Designing a minibinder against a GNAT family N-acetyltransferase

The target is a GNAT family N-acetyltransferase from Alphaproteobacteria.

Target sequence: MTRTPSPPPAAAPRPARPADAPGLPAIERSAGASFLALPDLAWIADHEVMPAATHLEAIGQGTCWVTEDAGGLTGFLTAGTATEDGPPPHVPVLHIWELSVRADRQGRGLGRRLLDRAARHAAAHGLSAVTLTTFRDVPWNAPFYARAGFALLDGDTLTPRLRAILAEEAAHGLSRRCAMRRAILPGHCP

Starting binder sequence: MSDEERFEFYLRLILELFGDPEIVERVRKDPRSLTQEELDRFSEFLLREGISPMEFYEFMYGRRVF

Modelled complex:
């Protein structure tokens, strides 16, 4: 009688393919269930998720990555290229729209591996930073990104684009959000 | 294109796909009121029409990481 003591290890993150897109919404739903443990944010578990067609656009641009193991897809990161228009003008960055890991695969470093893969992409393409917005106080949000090399941005370091994103989030009732940036150093790729 | 013009543009496309003024009025009152099925269908329609579903999603739902 064989035993299966733990899930198989995931392969290194890879660029997503169009055939992956239909499976990504279910991963986002799975990851969102973690918010059920947070009374003020439990509504996120029932929130509409990013559609497969939206991921297909990012896949076509080369800014979507997945992890998988023998059982299938385990996580993804969907991003887009953006330009910061402050001083200096026209600074290209990679902005993360969604990062999700299946609930039954969390705690295994997959989110960090996806972030590192996206950072390697940014370095290879001359992008100056990776940016995102997230909840300030949720353990798998800002504290997680801080350990992954992201710095909190505030009034002096907050770009007009990120300020606008935070303002839109506040207008839609999201509170306690913050913007974060991981600088991309030439020749330093994790 | 102004935000109001962009919103009205998406409402016209929603009407084109669904053929149902009730859906348009629901979205006019609450831009994030499409059901998951409606959102999926509309996003696929946009992609087929050469209109960015990502720009639509950003405009109506915002950019956020949970």

Every structure and binding outcome here is a computed prediction, with no laboratory measurement behind it.

1. Q: The binder ends in Phe66, which rests against the target's Phe35, Ile44 and Phe135. What does p.Phe66Arg do? A: By the model, binding is about as likely as before, so the starting design remains the incumbent. Arginine loses target Phe135 but keeps Phe35 and Ile44, adding a salt bridge to Glu28 and hydrogen bonds to Glu48 and Asn141. The polar gains may offset the lost aromatic packing.

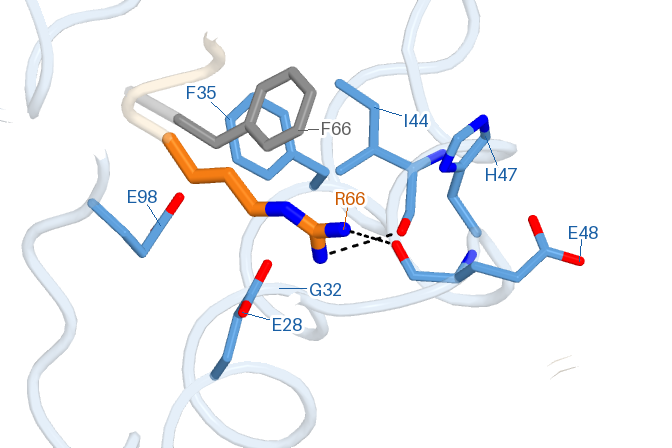
The swap p.Phe66Arg, with the old side chain gray, the new one orange, and target residues including Glu28, Phe35 and Ile44 blue. The close-ups each come from a single predicted structure, whose polar contacts are dashed; the text follows the consensus of the predictions, so the two can differ.

2. Q: Tyr61, in the binder's fourth helix, has no lasting contact with the target. How does p.Tyr61Glu fare? A: This variant is far less likely to bind, by the model. It cannot be placed reliably on the target, so contacts offer no explanation. Perhaps the ring supports the binder's fold, or acidic target residues repel the glutamate.

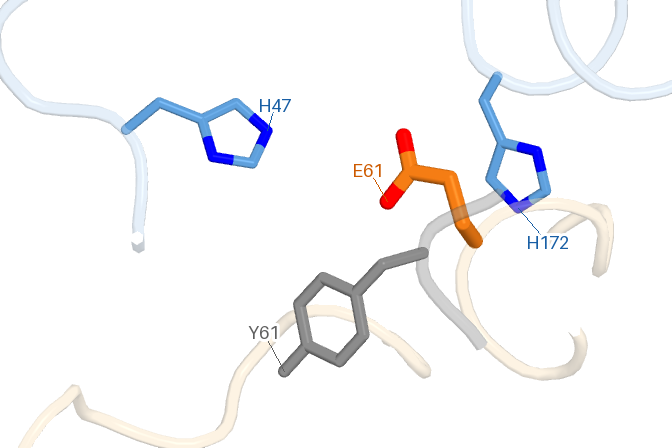
The p.Tyr61Glu variant laid onto the earlier pose, beside target His47 and His172.

3. Q: Binder Arg32 sits in a loop and leans on target His172. What follows from p.Arg32Thr? A: Expected binding is essentially unchanged, and the incumbent stays. The shorter threonine leaves target His172 and only grazes Glu48, which suggests that the arginine's contact contributes little.

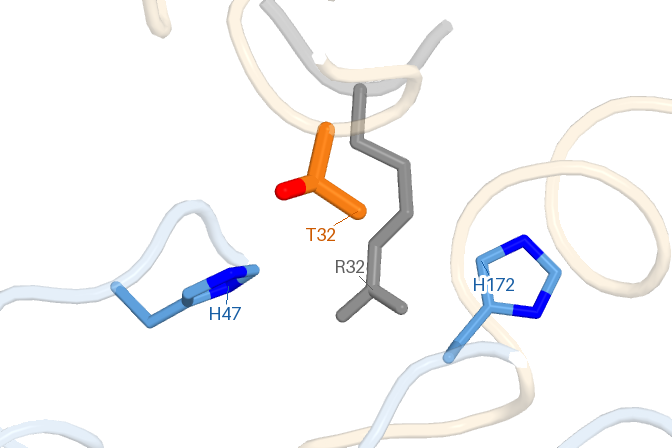
The swap p.Arg32Thr, with target His47 and His172.

4. Q: Pro53 opens the binder's fourth helix, against target Ala53 and Thr54. What happens with p.Pro53Trp? A: A much weaker binder is expected, and the swap is dropped. No dependable bound arrangement emerges. Proline's compact, rigid ring may both fit this surface and shape the start of the helix in a way tryptophan cannot.

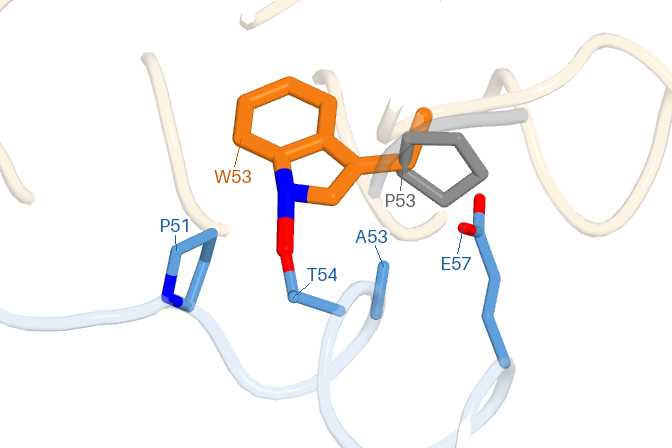
The swap p.Pro53Trp, with target Pro51, Ala53, Thr54 and Glu57.

5. Q: Further along that helix, binder Glu58 lies against target Trp97. What comes of reversing its charge with p.Glu58Arg? A: The model makes this variant more likely to bind, and it becomes the incumbent. Arg58 still lies against target Trp97. Elsewhere, binder Leu47 reaches target Glu57, binder Met54 meets target Met50, and binder Tyr57 hydrogen-bonds to the backbone of target Glu48, while a few other contacts lapse. A cation plausibly suits the electron-rich indole ring, and this glutamate-rich site, better than an anion does.

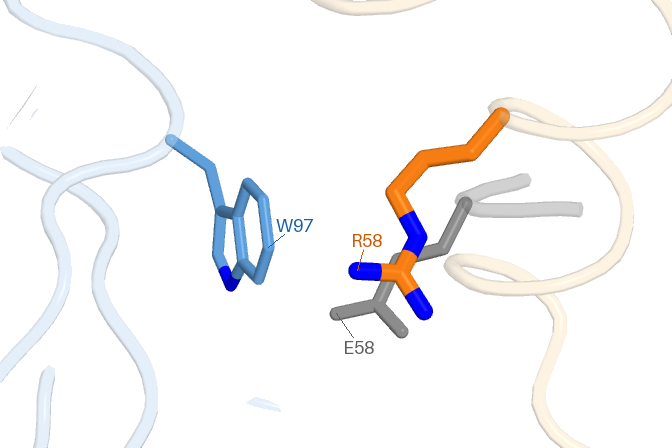
The swap p.Glu58Arg beside target Trp97.

6. Q: Binder Ser52, in the loop just before the fourth helix, hydrogen-bonds to target Glu57. Where does p.Ser52Thr lead? A: It leads to a design expected to be far weaker than the incumbent. Threonine has a hydroxyl too, yet it loses the bond and scarcely reaches target Glu57, with which binder Leu47 also loses contact. The extra methyl group may force the hydroxyl out of position.

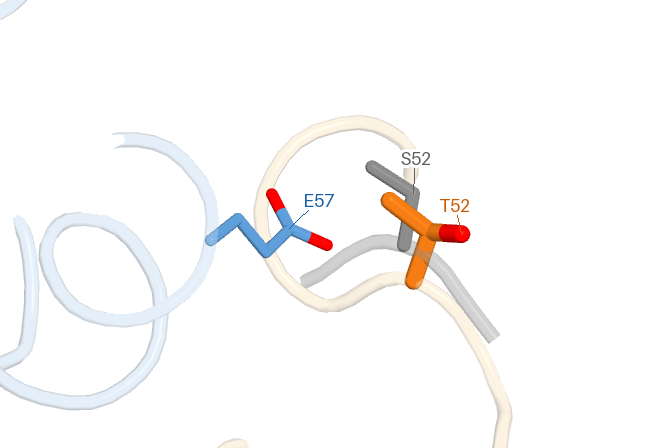
The swap p.Ser52Thr beside target Glu57.

7. Q: Met54, in the binder's fourth helix, touches target Met50, Thr54 and Trp97, and its backbone hydrogen-bonds to target Glu57. What does p.Met54Tyr change? A: Predicted binding stays about level, so methionine is retained. Tyrosine keeps the same partners, although binder Arg58 loses its contact with target Trp97. Either large, mostly nonpolar side chain seems able to cover this patch.

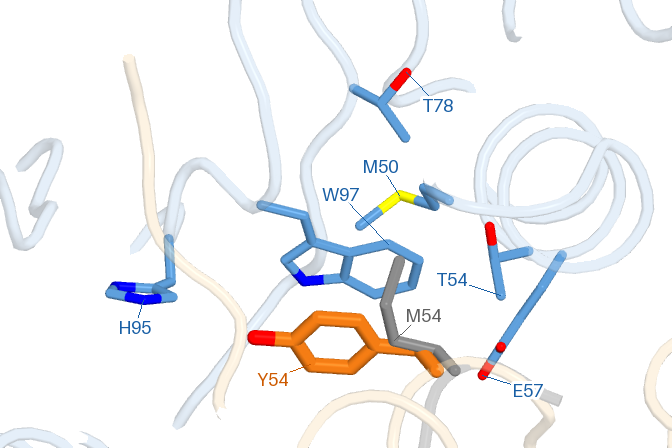
The swap p.Met54Tyr among target residues including Met50, Thr54, Glu57 and Trp97.

8. Q: In the binder's tail, Arg64 rests on target His47 and hydrogen-bonds to it. What is the effect of p.Arg64Gly? A: The variant is expected to be a stronger binder and takes over as incumbent, carrying Arg58 with it. Glycine gives up target His47, but its backbone bonds to target Glu169. Binder Arg63 gains a salt bridge with target Glu28, and binder Arg32 returns to target His172. Glycine's backbone freedom probably lets the tail settle into a better position.

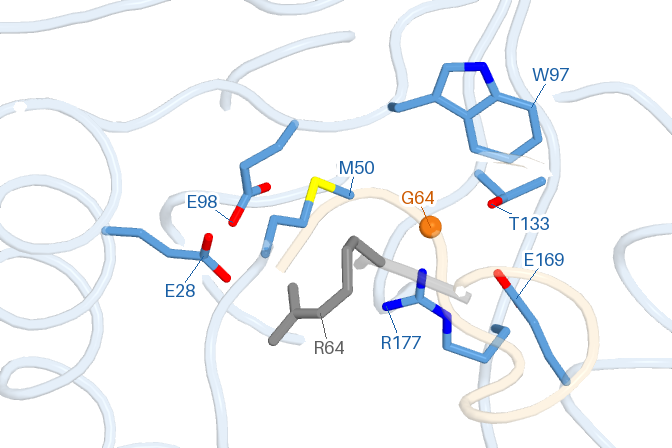
The swap p.Arg64Gly, with target residues including Glu28, Glu98 and Glu169.

9. Q: Binder Val65, also in the tail, nestles against target Ile96 and Tyr145, while its backbone bonds to target Thr133 and Arg177. How does p.Val65Arg compare? A: Binding becomes less likely, by the model, and valine stays. Arginine instead lies along target Ile44 and His47, bonding to their backbones. The neighbouring tail residues lose their links to target Glu28, Glu169 and Phe35. A long, charged side chain apparently cannot use valine's hydrophobic niche and displaces the tail.

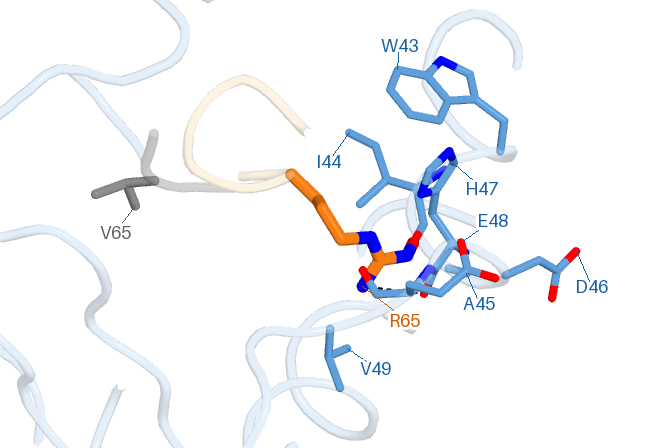
The swap p.Val65Arg, with the old binder laid onto the new pose near target Trp43, Ile44 and His47.

10. Q: In the incumbent, binder Pro53 touches target Ala53, Thr54 and Glu57. What about p.Pro53Phe? A: The modelled chance of binding falls sharply, and the swap is discarded. As with tryptophan, there is no trustworthy placement on the target. The cause could be added bulk, the loss of proline's backbone constraint, or both.

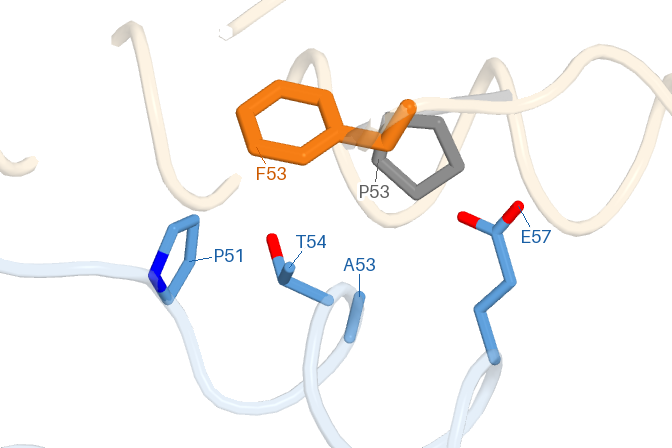
The swap p.Pro53Phe, with target Pro51, Ala53, Thr54 and Glu57.

11. Q: Leu47, in the binder's third helix, sits against target Ala53 and Leu56. What results from p.Leu47Glu? A: A weaker binder is expected, so the incumbent holds. Glutamate loses target Leu56 and only brushes Ala53. A carboxylate is probably a poor match for this nonpolar patch, especially with target Glu57 nearby.

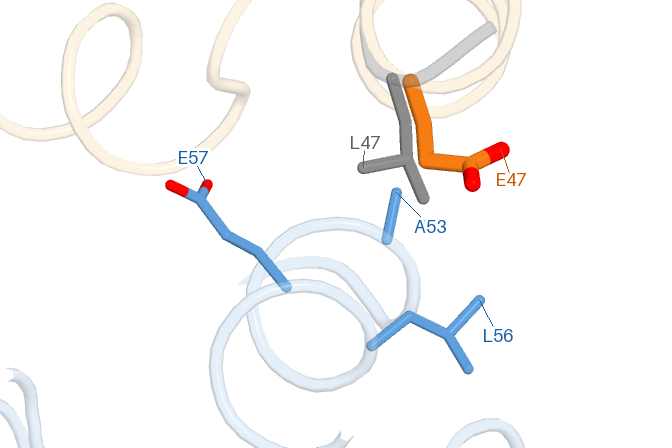
The swap p.Leu47Glu, with target Ala53, Leu56 and Glu57.

12. Q: Binder Phe66 now contacts target Phe35, Trp43, Ile44, Phe135, Leu174 and Arg177, and its backbone bonds to target Glu98 and Asn141. What does p.Phe66Ile do? A: The model finds little to choose between them, and phenylalanine remains. Isoleucine keeps the backbone bonds and the packing with target Phe35, Ile44 and Phe135, but loses the rest. Together with the earlier arginine variant, this suggests that an aromatic ring is optional if the side chain still reaches target Phe35 and Ile44.

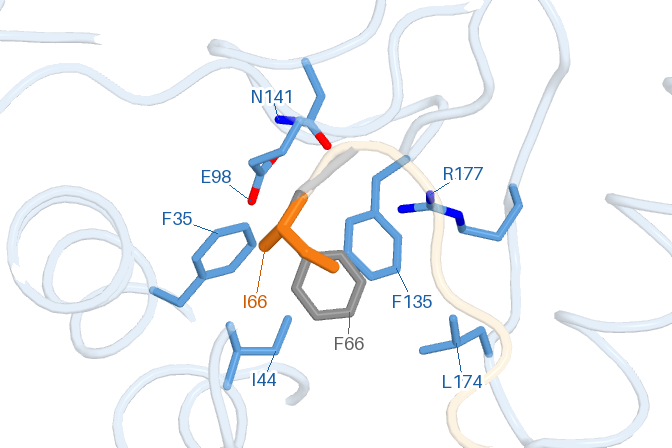
The swap p.Phe66Ile among target residues including Phe35, Ile44 and Phe135.

13. Q: Binder Pro53 still meets target Ala53, Thr54 and Glu57. How does a small polar replacement, p.Pro53Asn, turn out? A: It is expected to be a far weaker binder and is not kept. Asparagine touches and hydrogen-bonds to target Thr54, and its backbone bonds to target Glu57. However, binder Met54, Tyr57 and Phe66 lose target Met50, Val49 and Trp43, respectively. Since both small and large replacements fare badly, proline's particular shape and rigidity probably matter more than size alone.

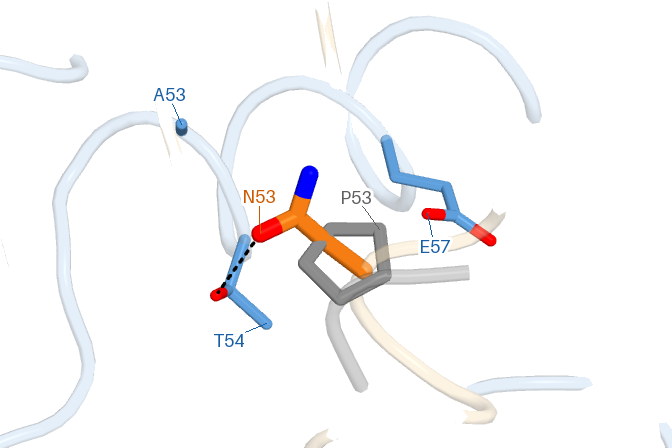
The swap p.Pro53Asn, with target Ala53, Thr54 and Glu57.

14. Q: Glu16, in the binder's first helix, makes no persistent target contact. What comes of p.Glu16Lys? A: The variant is about as likely to bind as the incumbent, by the model, and is not carried forward. Lysine finds no regular partner either. The position is probably too far from the target for its charge to matter much.

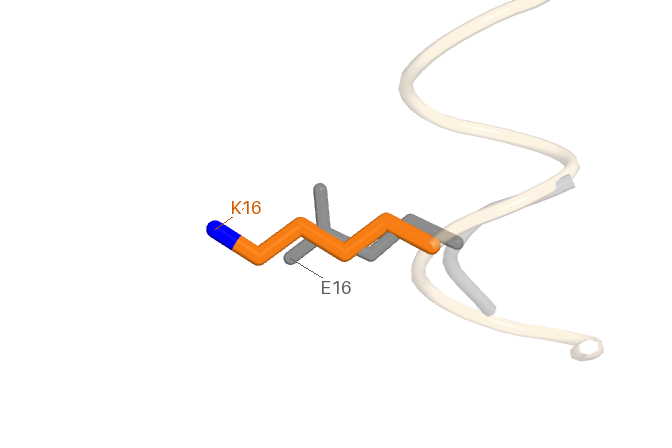
The swap p.Glu16Lys, with no target residue close enough to draw.

15. Q: Tyr57, in the binder's fourth helix, lies across target Val49, Met50 and Pro51. What happens with p.Tyr57Lys? A: Weaker binding is expected, and tyrosine stays. Lysine keeps target Met50 and Pro51 and forms a salt bridge with Glu48, but loses Val49. Binder Phe59 also loses its backbone bond to target His172. The new charge pair seemingly does not make up for a broad ring covering a nonpolar loop.

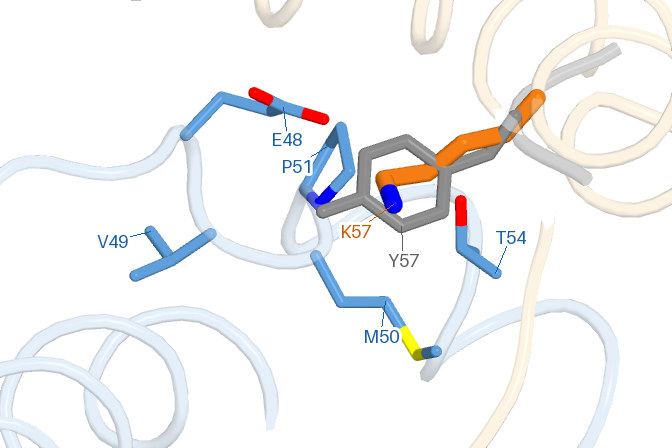
The swap p.Tyr57Lys, with target residues including Glu48, Val49, Met50 and Pro51.

The best design overall carries p.Glu58Arg and p.Arg64Gly. It is expected to be a much stronger binder than the starting design, and its interface is predicted with confidence.

Final binder sequence: MSDEERFEFYLRLILELFGDPEIVERVRKDPRSLTQEELDRFSEFLLREGISPMEFYRFMYGRGVF

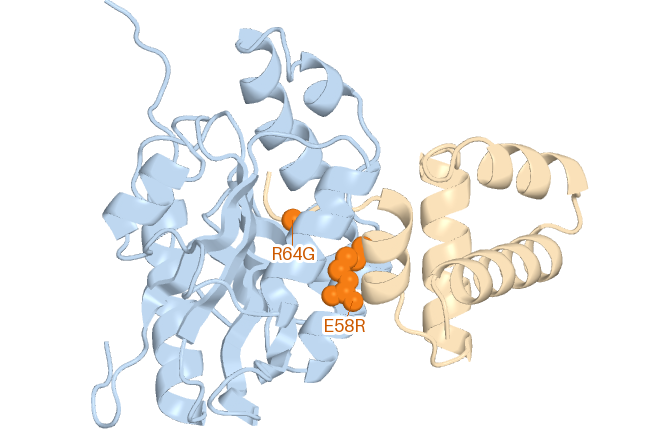
The whole final complex, with the target pale blue, the binder pale orange, and the side chains that differ from the start as orange spheres.

What, then, does this target want from a binder? Along the target's stretch from Val49 to Glu57, the predictions favor a close, largely nonpolar fit. On the binder, that means Ser52 for its hydrogen bond, Pro53 to open the helix, a hydrophobic Leu47 and an aromatic Tyr57. Beside target Trp97, they accept methionine or tyrosine at binder position 54 and prefer arginine to glutamate at 58.

In the binder's tail, the predictions favor a flexible glycine at 64, with Arg63 pairing with target Glu28 and Glu98. They prefer a compact hydrophobic residue at binder position 65, while 66 tolerates different side chains that reach target Phe35 and Ile44. They argue against replacing binder Pro53, and against threonine at 52, glutamate at 47 or 61, lysine at 57 and arginine at 65. In these models, a new hydrogen bond or salt bridge does not reliably repay lost packing, and a residue without steady target contacts is not always free to change.